# Nanobody substitutions at the surface of a carrier domain

The target was a carrier domain-containing protein from Pseudomonadota.

Target sequence: MEIHEEVLSLLDEVLCLDGRALSFDADTPLLGSLTELDSMAVIAVIQEIETRFGIEVPDDEVDGSSFATVGTVVDFVRRLSHA

Starting nanobody, numbered sequentially along the chain: QVQLQESGGGLVQPGSSLRLSCAASGFISKRSGLHWVRQAPGKGPEWVSIIILLLGETNYATSVKGRFSISRDNPSKTLYLQMNSLRPEDSAVYYCARSKKIYGRDYTDPRYFDYRGQGTQVTVSS

Predicted complex (target, then binder):
């Protein structure tokens, strides 16, 4: 839950959604559905994840599928945070 | 440890087509951009095109948009530039280049490329 809320805040800020992300839930589709989320935006989100959660994202973990929904992003962060 | 090698250049007439290839070896992160850059005698480098490996998005300099097409064959790691409707002002040495950190920067600025090949000469003259 705490990670979920931080992810929503991060998405809202990086993508400049003006609060829209705060109403997202785990099933909310992102990549391919949210026009603000292109390659540059994904790279920016990954960099911000590294900063806010204090983790390093390995290059082999950089995959668009991790950004399919809010839930998959949260799972991605949780997995890398326990490394 | 990334090595890039261009090929496919030549002497052609205006209106012709050429396809340049760039053989890449070594690991290239999906966060990277692969570029074509060209340099004519007496001029600074001019960015031509990018493909961003994460989603395969492409972009082009205004001077070549609609005539040039960048692509990559992922299994062979080969980058291509299809050049159609060539003009004399397209004459240059063409380089492929890699940029690792494209976020927060003007990715068209060649100062941020960390690798490039030796180049292949394209000459368009009547």
């Amino acid at each position: 839950m705490e990670i979920h809320e931080e992810v929503l805040s991060l998405l809202d800020e990086v993508l400049c959604l003006d609060g829209r992300a705060l109403s997202f839930d785990a099933d909310t589709p992102l990549l391919g559905s949210l026009t603000e989320l292109d390659s540059m935006a994904v790279i920016a989100v990954i960099q911000e994840i590294e900063t806010r959660f204090g983790i390093e994202v390995p290059d082999d973990e950089v995959d668009g599928s991790s950004f399919a929904t809010v839930g998959t992003v949260v799972d991605f962060v949780r997995r890398l945070s326990h490394a | 440890q990334v090595q890039l090698q261009e090929s496919g250049g030549g002497l052609v007439q205006p209106g012709s087509s050429l396809r340049l290839s760039c053989a890449a070896s070594g690991f290239i992160s999906k966060r990277s951009g692969l570029h074509w850059v060209r340099q004519a005698p007496g001029k600074g480098p001019e960015w031509v095109s990018i493909i961003i490996l994460l989603l395969g998005e492409t972009n082009y300099a205004t001077s070549v948009k609609g005539r040039f097409s960048i692509s990559r064959d992922n299994p062979s790691k080969t980058l291509y530039l299809q050049m159609n409707s060539l003009r004399p002002e397209d004459s240059a040495v063409y380089y492929c280049a890699r940029s690792k950190k494209i976020y927060g920067r003007d990715y068209t600025d060649p100062r941020y490329f960390d690798y490039r090949g030796q180049g292949t000469q394209v000459t368009v003259s009547s």

All structures and binding effects described here were computed, not measured.

## CDR2 at target Ser39

In the first round, the binder was altered by changing leucine 55 to lysine and glutamate 57 to histidine. Its predicted grip was greatly loosened. Binder Leu55 had rested against target Leu31 and Ser39, while binder Glu57 had hydrogen-bonded to that serine. The variant could not be placed reliably, but burying a charge and disturbing those bonds could both have hurt. The starting sequence remained the working design.

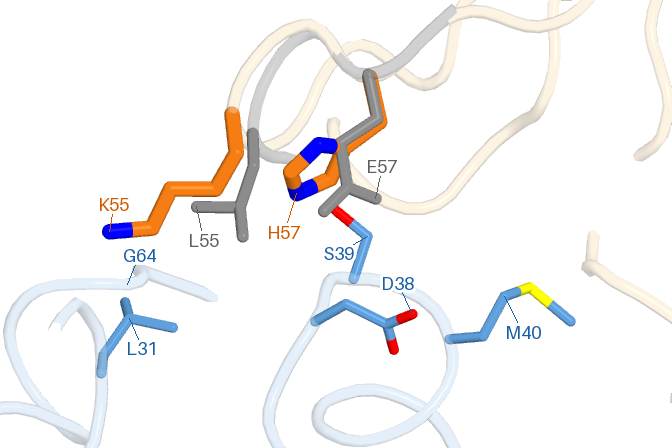
Leucine 55 to lysine and glutamate 57 to histidine, overlaid on the earlier pose, with old side chains gray, new ones orange and target Leu31, Asp38 and Ser39 blue. Each close-up shows one of several predicted models, with close polar atoms joined by dashes; the text follows the consensus of the predictions, so the two can differ.

## CDR3 and its neighbours along the target helix

Carrying isoleucine 102 to threonine, the binder was predicted to be weaker than the working design. Its Ile102 had lain against target Met40 and Ile43. No dependable pose emerged, though a smaller, polar side chain would be expected to suit that greasy pair poorly.

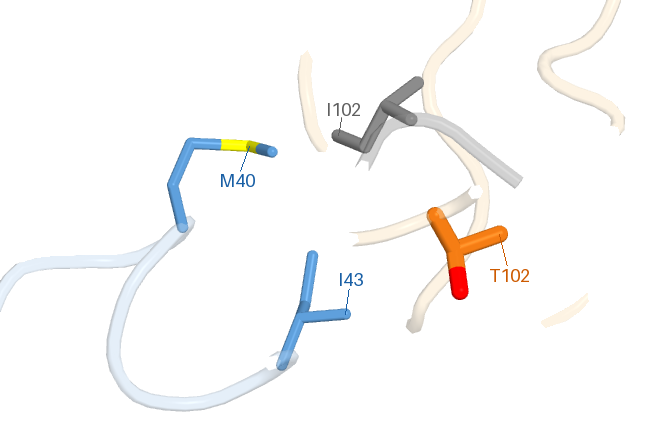
Isoleucine 102 to threonine, beside target Met40 and Ile43.

The binder bearing tyrosine 103 to proline underperformed the working design in the predictions. The tyrosine had leaned on target Ala44, and the proline's placement was uncertain. Losing the ring or restricting the backbone may have been costly in this version of the binder.

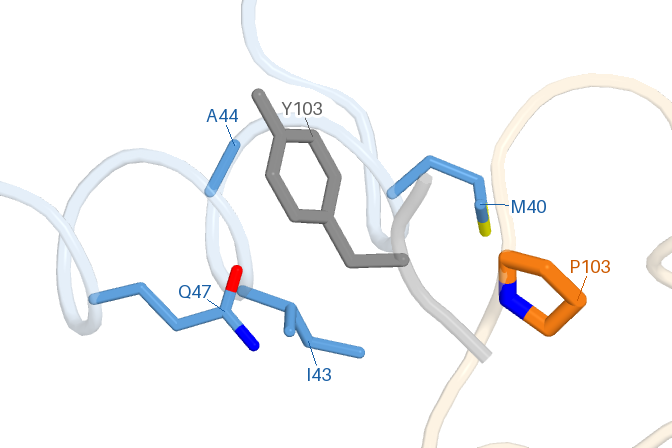
Tyrosine 103 to proline, near target Ile43, Ala44 and Gln47.

The next round changed phenylalanine 27 to aspartate and tyrosine 103 to phenylalanine. The modelled grip loosened. In CDR1, Phe27 had contacted target Asp59, so an aspartate there may have met repulsion. Without a trustworthy pose, and with the tyrosine's hydroxyl removed too, the cause stayed open.

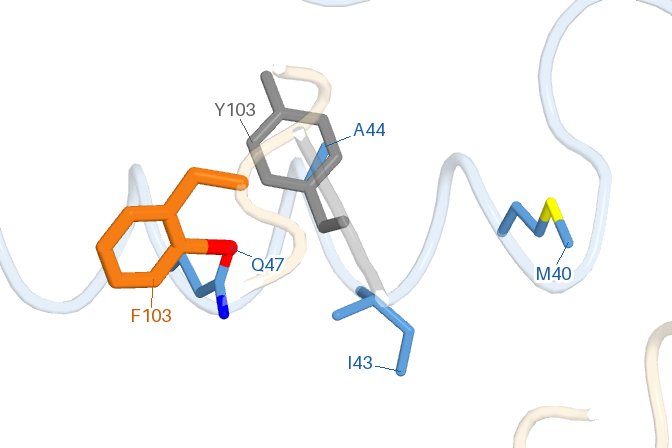
Tyrosine 103 to phenylalanine, near target Ile43, Ala44 and Gln47.

With leucine 54 to tyrosine and isoleucine 102 to tryptophan, the binder was expected to be weaker. Its Leu54, in CDR2, had nestled among target Ser39, Val42 and Val62. Both substitutions put large rings where compact side chains had made contact, so crowding was plausible, although the new arrangement was unresolved.

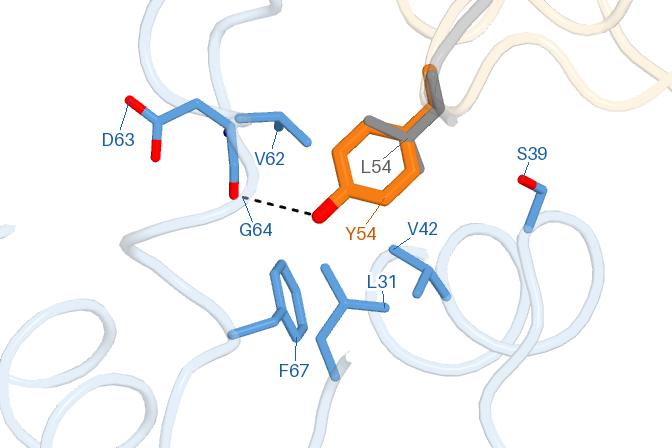
Leucine 54 to tyrosine, among target Ser39, Val42 and Val62.

The variant bearing leucine 54 to glutamine and tyrosine 103 to tryptophan fell far below the working design in predicted binding. It had no well-defined pose. A polar amide would be a poor partner for target Val42 and Val62, and the bulkier ring near target Ala44 may have added to the loss.

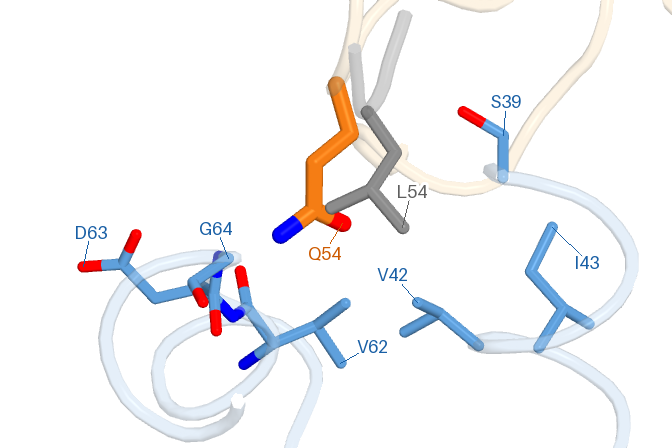
Leucine 54 to glutamine, overlaid on the earlier pose by target Val42 and Val62.

Isoleucine 102 to threonine and tyrosine 103 to proline were then combined, and the computed grip loosened. The original pair had covered target Met40, Ile43 and Ala44. The new contacts were uncertain, but neither substitution rescued the other.

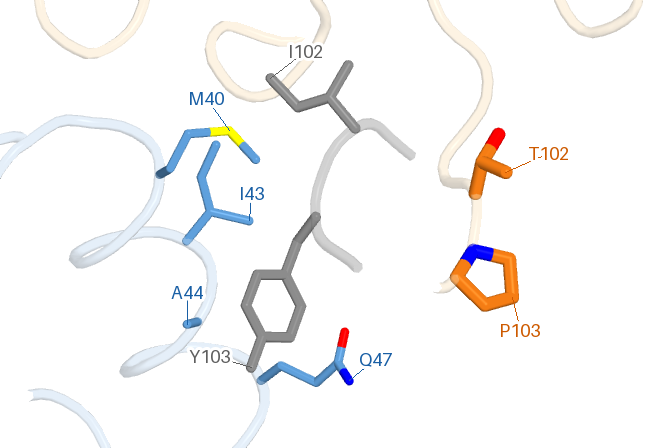
Isoleucine 102 to threonine and tyrosine 103 to proline, overlaid on the earlier pose by target Met40, Ile43 and Ala44.

Carrying isoleucine 102 to valine, the binder was predicted to be weaker. Valine kept the branching and hydrophobicity but lacked one carbon. Although the pose was unreliable, this suggested that reach toward target Met40 and Ile43 mattered, and that polarity alone might not explain the threonine result.

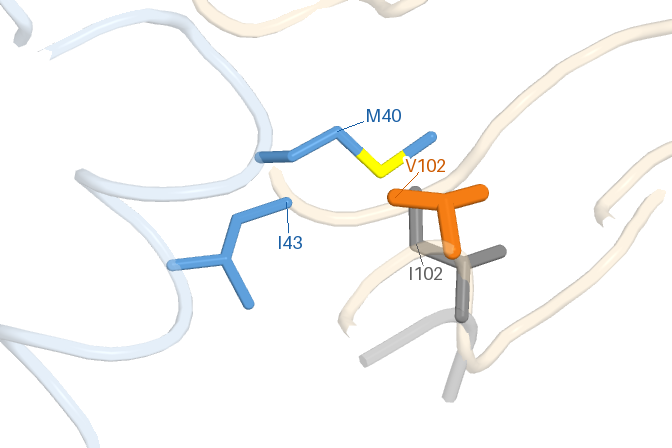
Isoleucine 102 to valine, beside target Met40 and Ile43.

## CDR2 from target Asp38 to Ile43

The binder bearing glutamate 57 to asparagine underperformed the working design in the calculations. The glutamate had sat close to the like charge of target Asp38, but had also hydrogen-bonded to both the backbone and side chain of target Ser39. The shorter asparagine could not be located with confidence; perhaps it relieved the repulsion at the price of more valuable bonds.

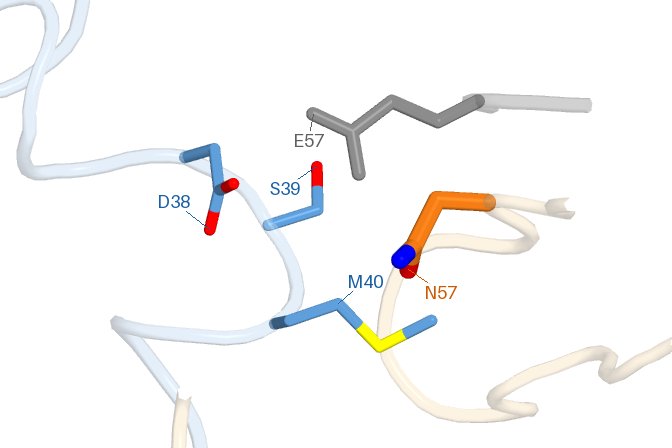
Glutamate 57 to asparagine, beside target Asp38, Ser39 and Met40.

The binder was next altered by changing isoleucine 52 to methionine and leucine 54 to isoleucine. Its predicted grip tightened, and this became the working design. Binder Met52 kept the contacts with target Ser39 and Met40, while Ile54 retained the leucine's partners and added target Ile43.

Elsewhere, binder Lys30 settled against target Asp59 and bonded to it through its own backbone. Binder Arg31 lost its salt bridge to that aspartate, and Tyr103 left target Ala44. A better hydrophobic fit may have outweighed those losses, but neither substitution could be credited alone.

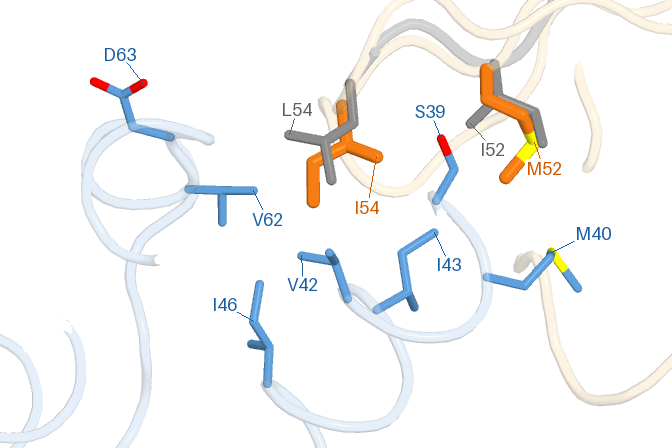
Isoleucine 52 to methionine and leucine 54 to isoleucine, against target Ser39, Met40, Val42, Ile43 and Val62.

## The rim and centre of the interface

With serine 29 to tyrosine, the binder was expected to be weaker than the new working design. Its Ser29 had hydrogen-bonded to target Asp59, whereas the tyrosine merely lay against it. A short hydroxyl-bearing side chain apparently served that carboxylate better than a ring.

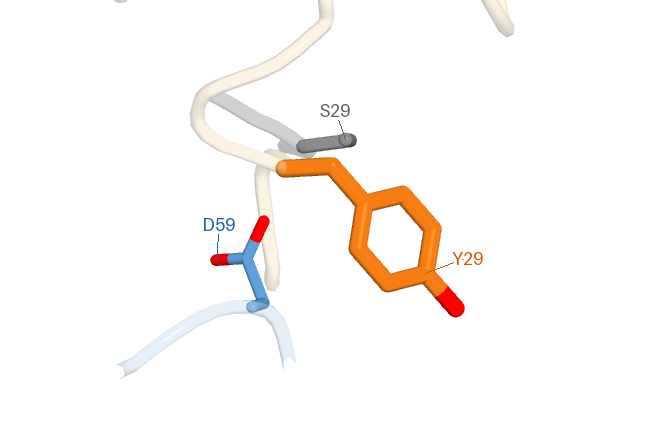
Serine 29 to tyrosine, beside target Asp59.

The binder bearing glycine 104 to asparagine performed like the working design in the predictions and was not kept. Both residues only grazed target Met40, which probably left the amide little to do. Binder Tyr103 gained a contact with target Ile43, without evident benefit.

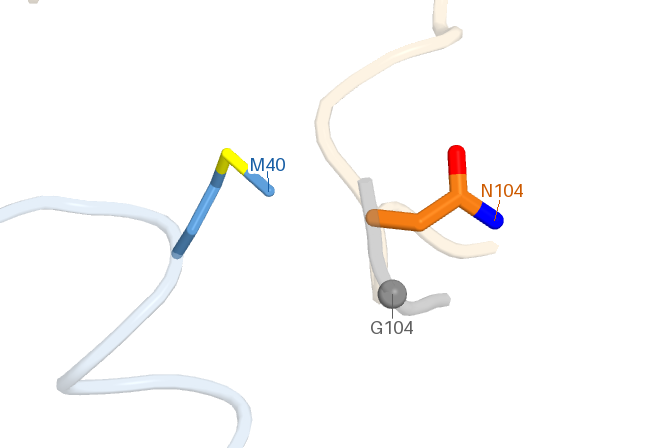
Glycine 104 to asparagine, near target Met40.

The following round changed isoleucine 28 to asparagine and leucine 55 to tyrosine. The modelled grip loosened sharply. Binder Ile28 had only brushed target Asp59, while Leu55 had fitted against target Leu31, Asp38 and Ser39. That made the bulky tyrosine the likelier cause, though there was no reliable pose to check.

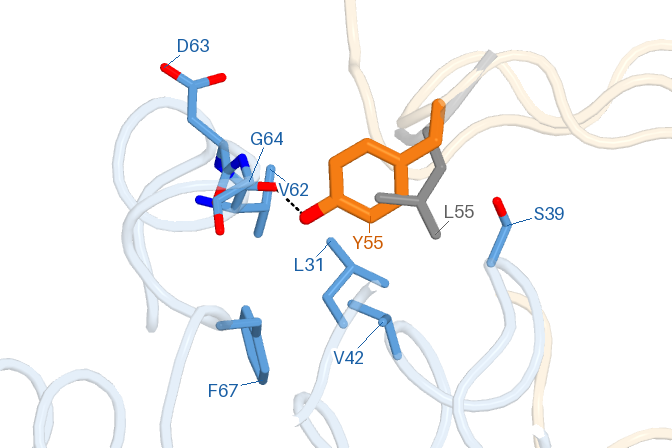
Leucine 55 to tyrosine, near target Leu31 and Ser39.

Carrying isoleucine 54 to histidine, the binder was predicted to be far weaker. Its Ile54 had been surrounded by target Ser39, Val42, Ile43 and Val62. The variant's placement was doubtful, but this single substitution suggested that the largely nonpolar site tolerated a polar ring badly.

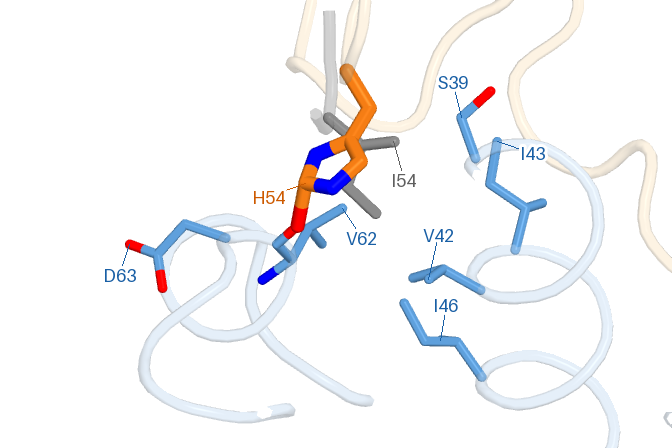
Isoleucine 54 to histidine, among target Ser39, Val42, Ile43 and Val62.

## Around target Met40

The binder bearing tyrosine 103 to arginine and glycine 104 to proline roughly matched the working design in computed binding and was set aside. Its Tyr103 had by now only skimmed target Gln47, and the arginine scarcely reached target Met40, as did either residue at binder position 104. Such light contact may explain why drastic changes mattered so little.

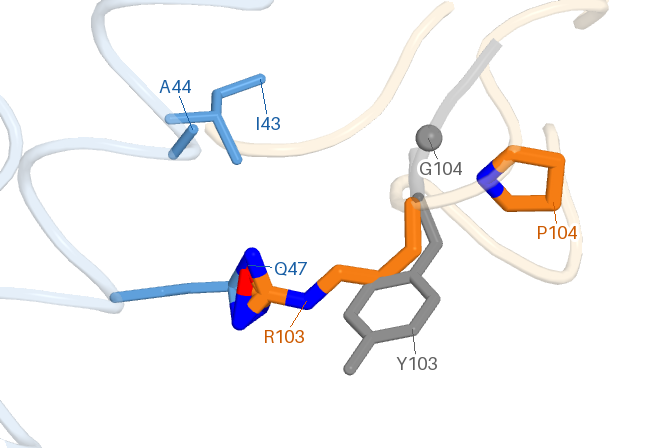
Tyrosine 103 to arginine and glycine 104 to proline, near target Ile43, Ala44 and Gln47.

The binder was then altered by changing methionine 52 to phenylalanine and tyrosine 103 to proline. Its predicted grip tightened, and both were carried forward. Binder Phe52 met target Ser39 and Met40 as the methionine had. Binder Pro103 only grazed Met40, and Ile102 lost its contact with that target residue.

These contacts did not explain the gain, though a rigid ring might have covered the same surface better. The proline had hurt in the starting design, so either its effect depended on context or the phenylalanine compensated for it.

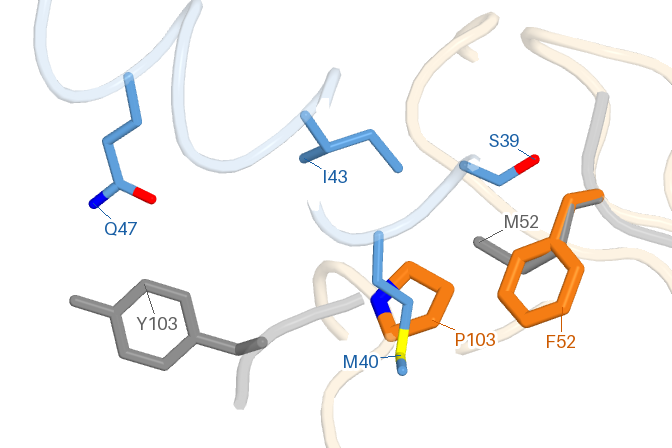
Methionine 52 to phenylalanine and tyrosine 103 to proline, by target Ser39, Met40, Ile43 and Gln47.

With lysine 101 to leucine, the binder was predicted to be stronger and became the working design. The lysine had made no lasting contact, whereas the leucine lay against target Met40 and Ile43. Binder Ile102 released target Ile43, while Pro103 came to rest on target Ile43, Ala44 and Gln47. Replacing an unengaged charge with a hydrocarbon side chain seemed to let CDR3 cover this greasy helical face more fully.

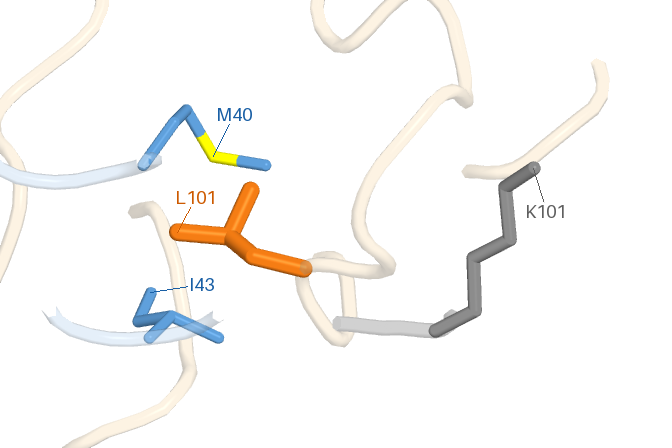
Lysine 101 to leucine, with the old binder overlaid on the new pose by target Met40 and Ile43.

## The hydrophobic centre and its acidic flank

The binder bearing phenylalanine 52 to threonine and isoleucine 54 to tryptophan greatly underperformed the working design in the predictions. Its Thr52 gained a hydrogen bond to target Ser39 but gave up target Met40. Binder Trp54 lost target Ile43 while reaching target Leu31, Asp63 and Phe67, and binder Arg31 came away from target Val62. The new contacts apparently could not repay the lost packing on the helix.

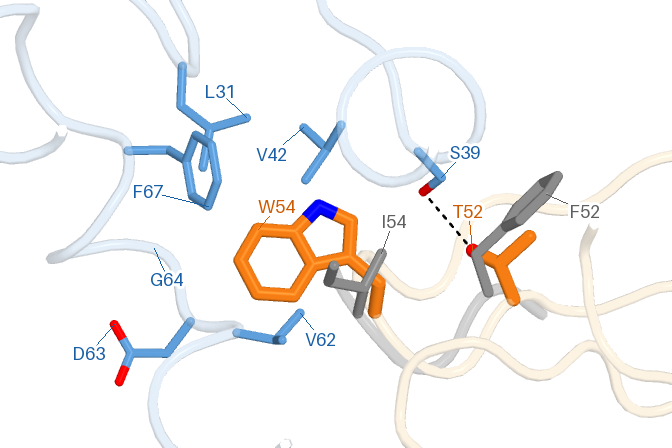
Phenylalanine 52 to threonine and isoleucine 54 to tryptophan, among target Leu31, Ser39, Val42, Val62 and Phe67.

Another round changed arginine 31 to histidine and leucine 101 to isoleucine. The computed grip was greatly loosened. Binder Arg31 had formed a salt bridge with target Glu50, hydrogen-bonded to the backbone of target Val57 and lain against target Val62. The histidine rested only on target Ile46. Since binder Ile101 kept the leucine's partners, losing the long, charged arginine was the likelier cause.

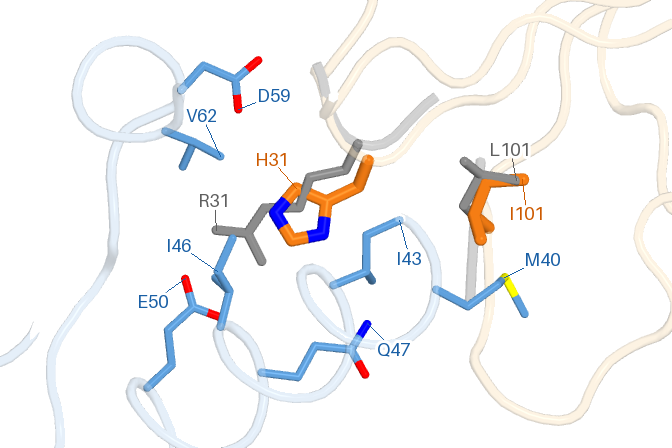
Arginine 31 to histidine and leucine 101 to isoleucine, by target Met40, Ile43, Ile46, Glu50 and Val62.

## The whole interface

The best design overall carried isoleucine 52 to phenylalanine, leucine 54 to isoleucine, lysine 101 to leucine and tyrosine 103 to proline. It was predicted to bind far better than the start, with a confidently modelled interface.

Final sequence: QVQLQESGGGLVQPGSSLRLSCAASGFISKRSGLHWVRQAPGKGPEWVSIIFLILGETNYATSVKGRFSISRDNPSKTLYLQMNSLRPEDSAVYYCARSKLIPGRDYTDPRYFDYRGQGTQVTVSS

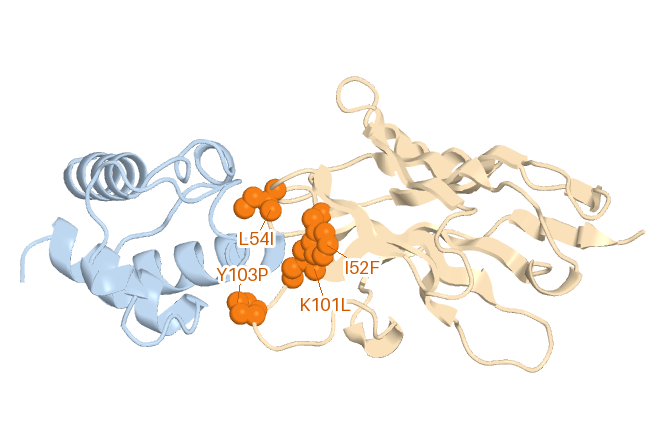
The final complex, with the target pale blue, the binder pale orange and side chains that differ from the start as orange spheres.

The predictions favored hydrophobic cover on the target helix around Met40 and Ile43. On the binder, that meant phenylalanine at 52, compact aliphatic side chains at 54 and 55, and leucine at 101, with proline at 103 fitting in that setting.

They also favored keeping the binder's polar anchors: Glu57 bonded to target Ser39, Arg31 reaching target Glu50 and the Val57 backbone, and Ser29 and the Lys30 backbone bonded to target Asp59, with binder Phe27 alongside. They disfavored variants that shortened Arg31 or Glu57, put a ring at 29, trimmed Ile102 while it contacted the helix, or placed polar or bulky aromatic residues at 54 or 55.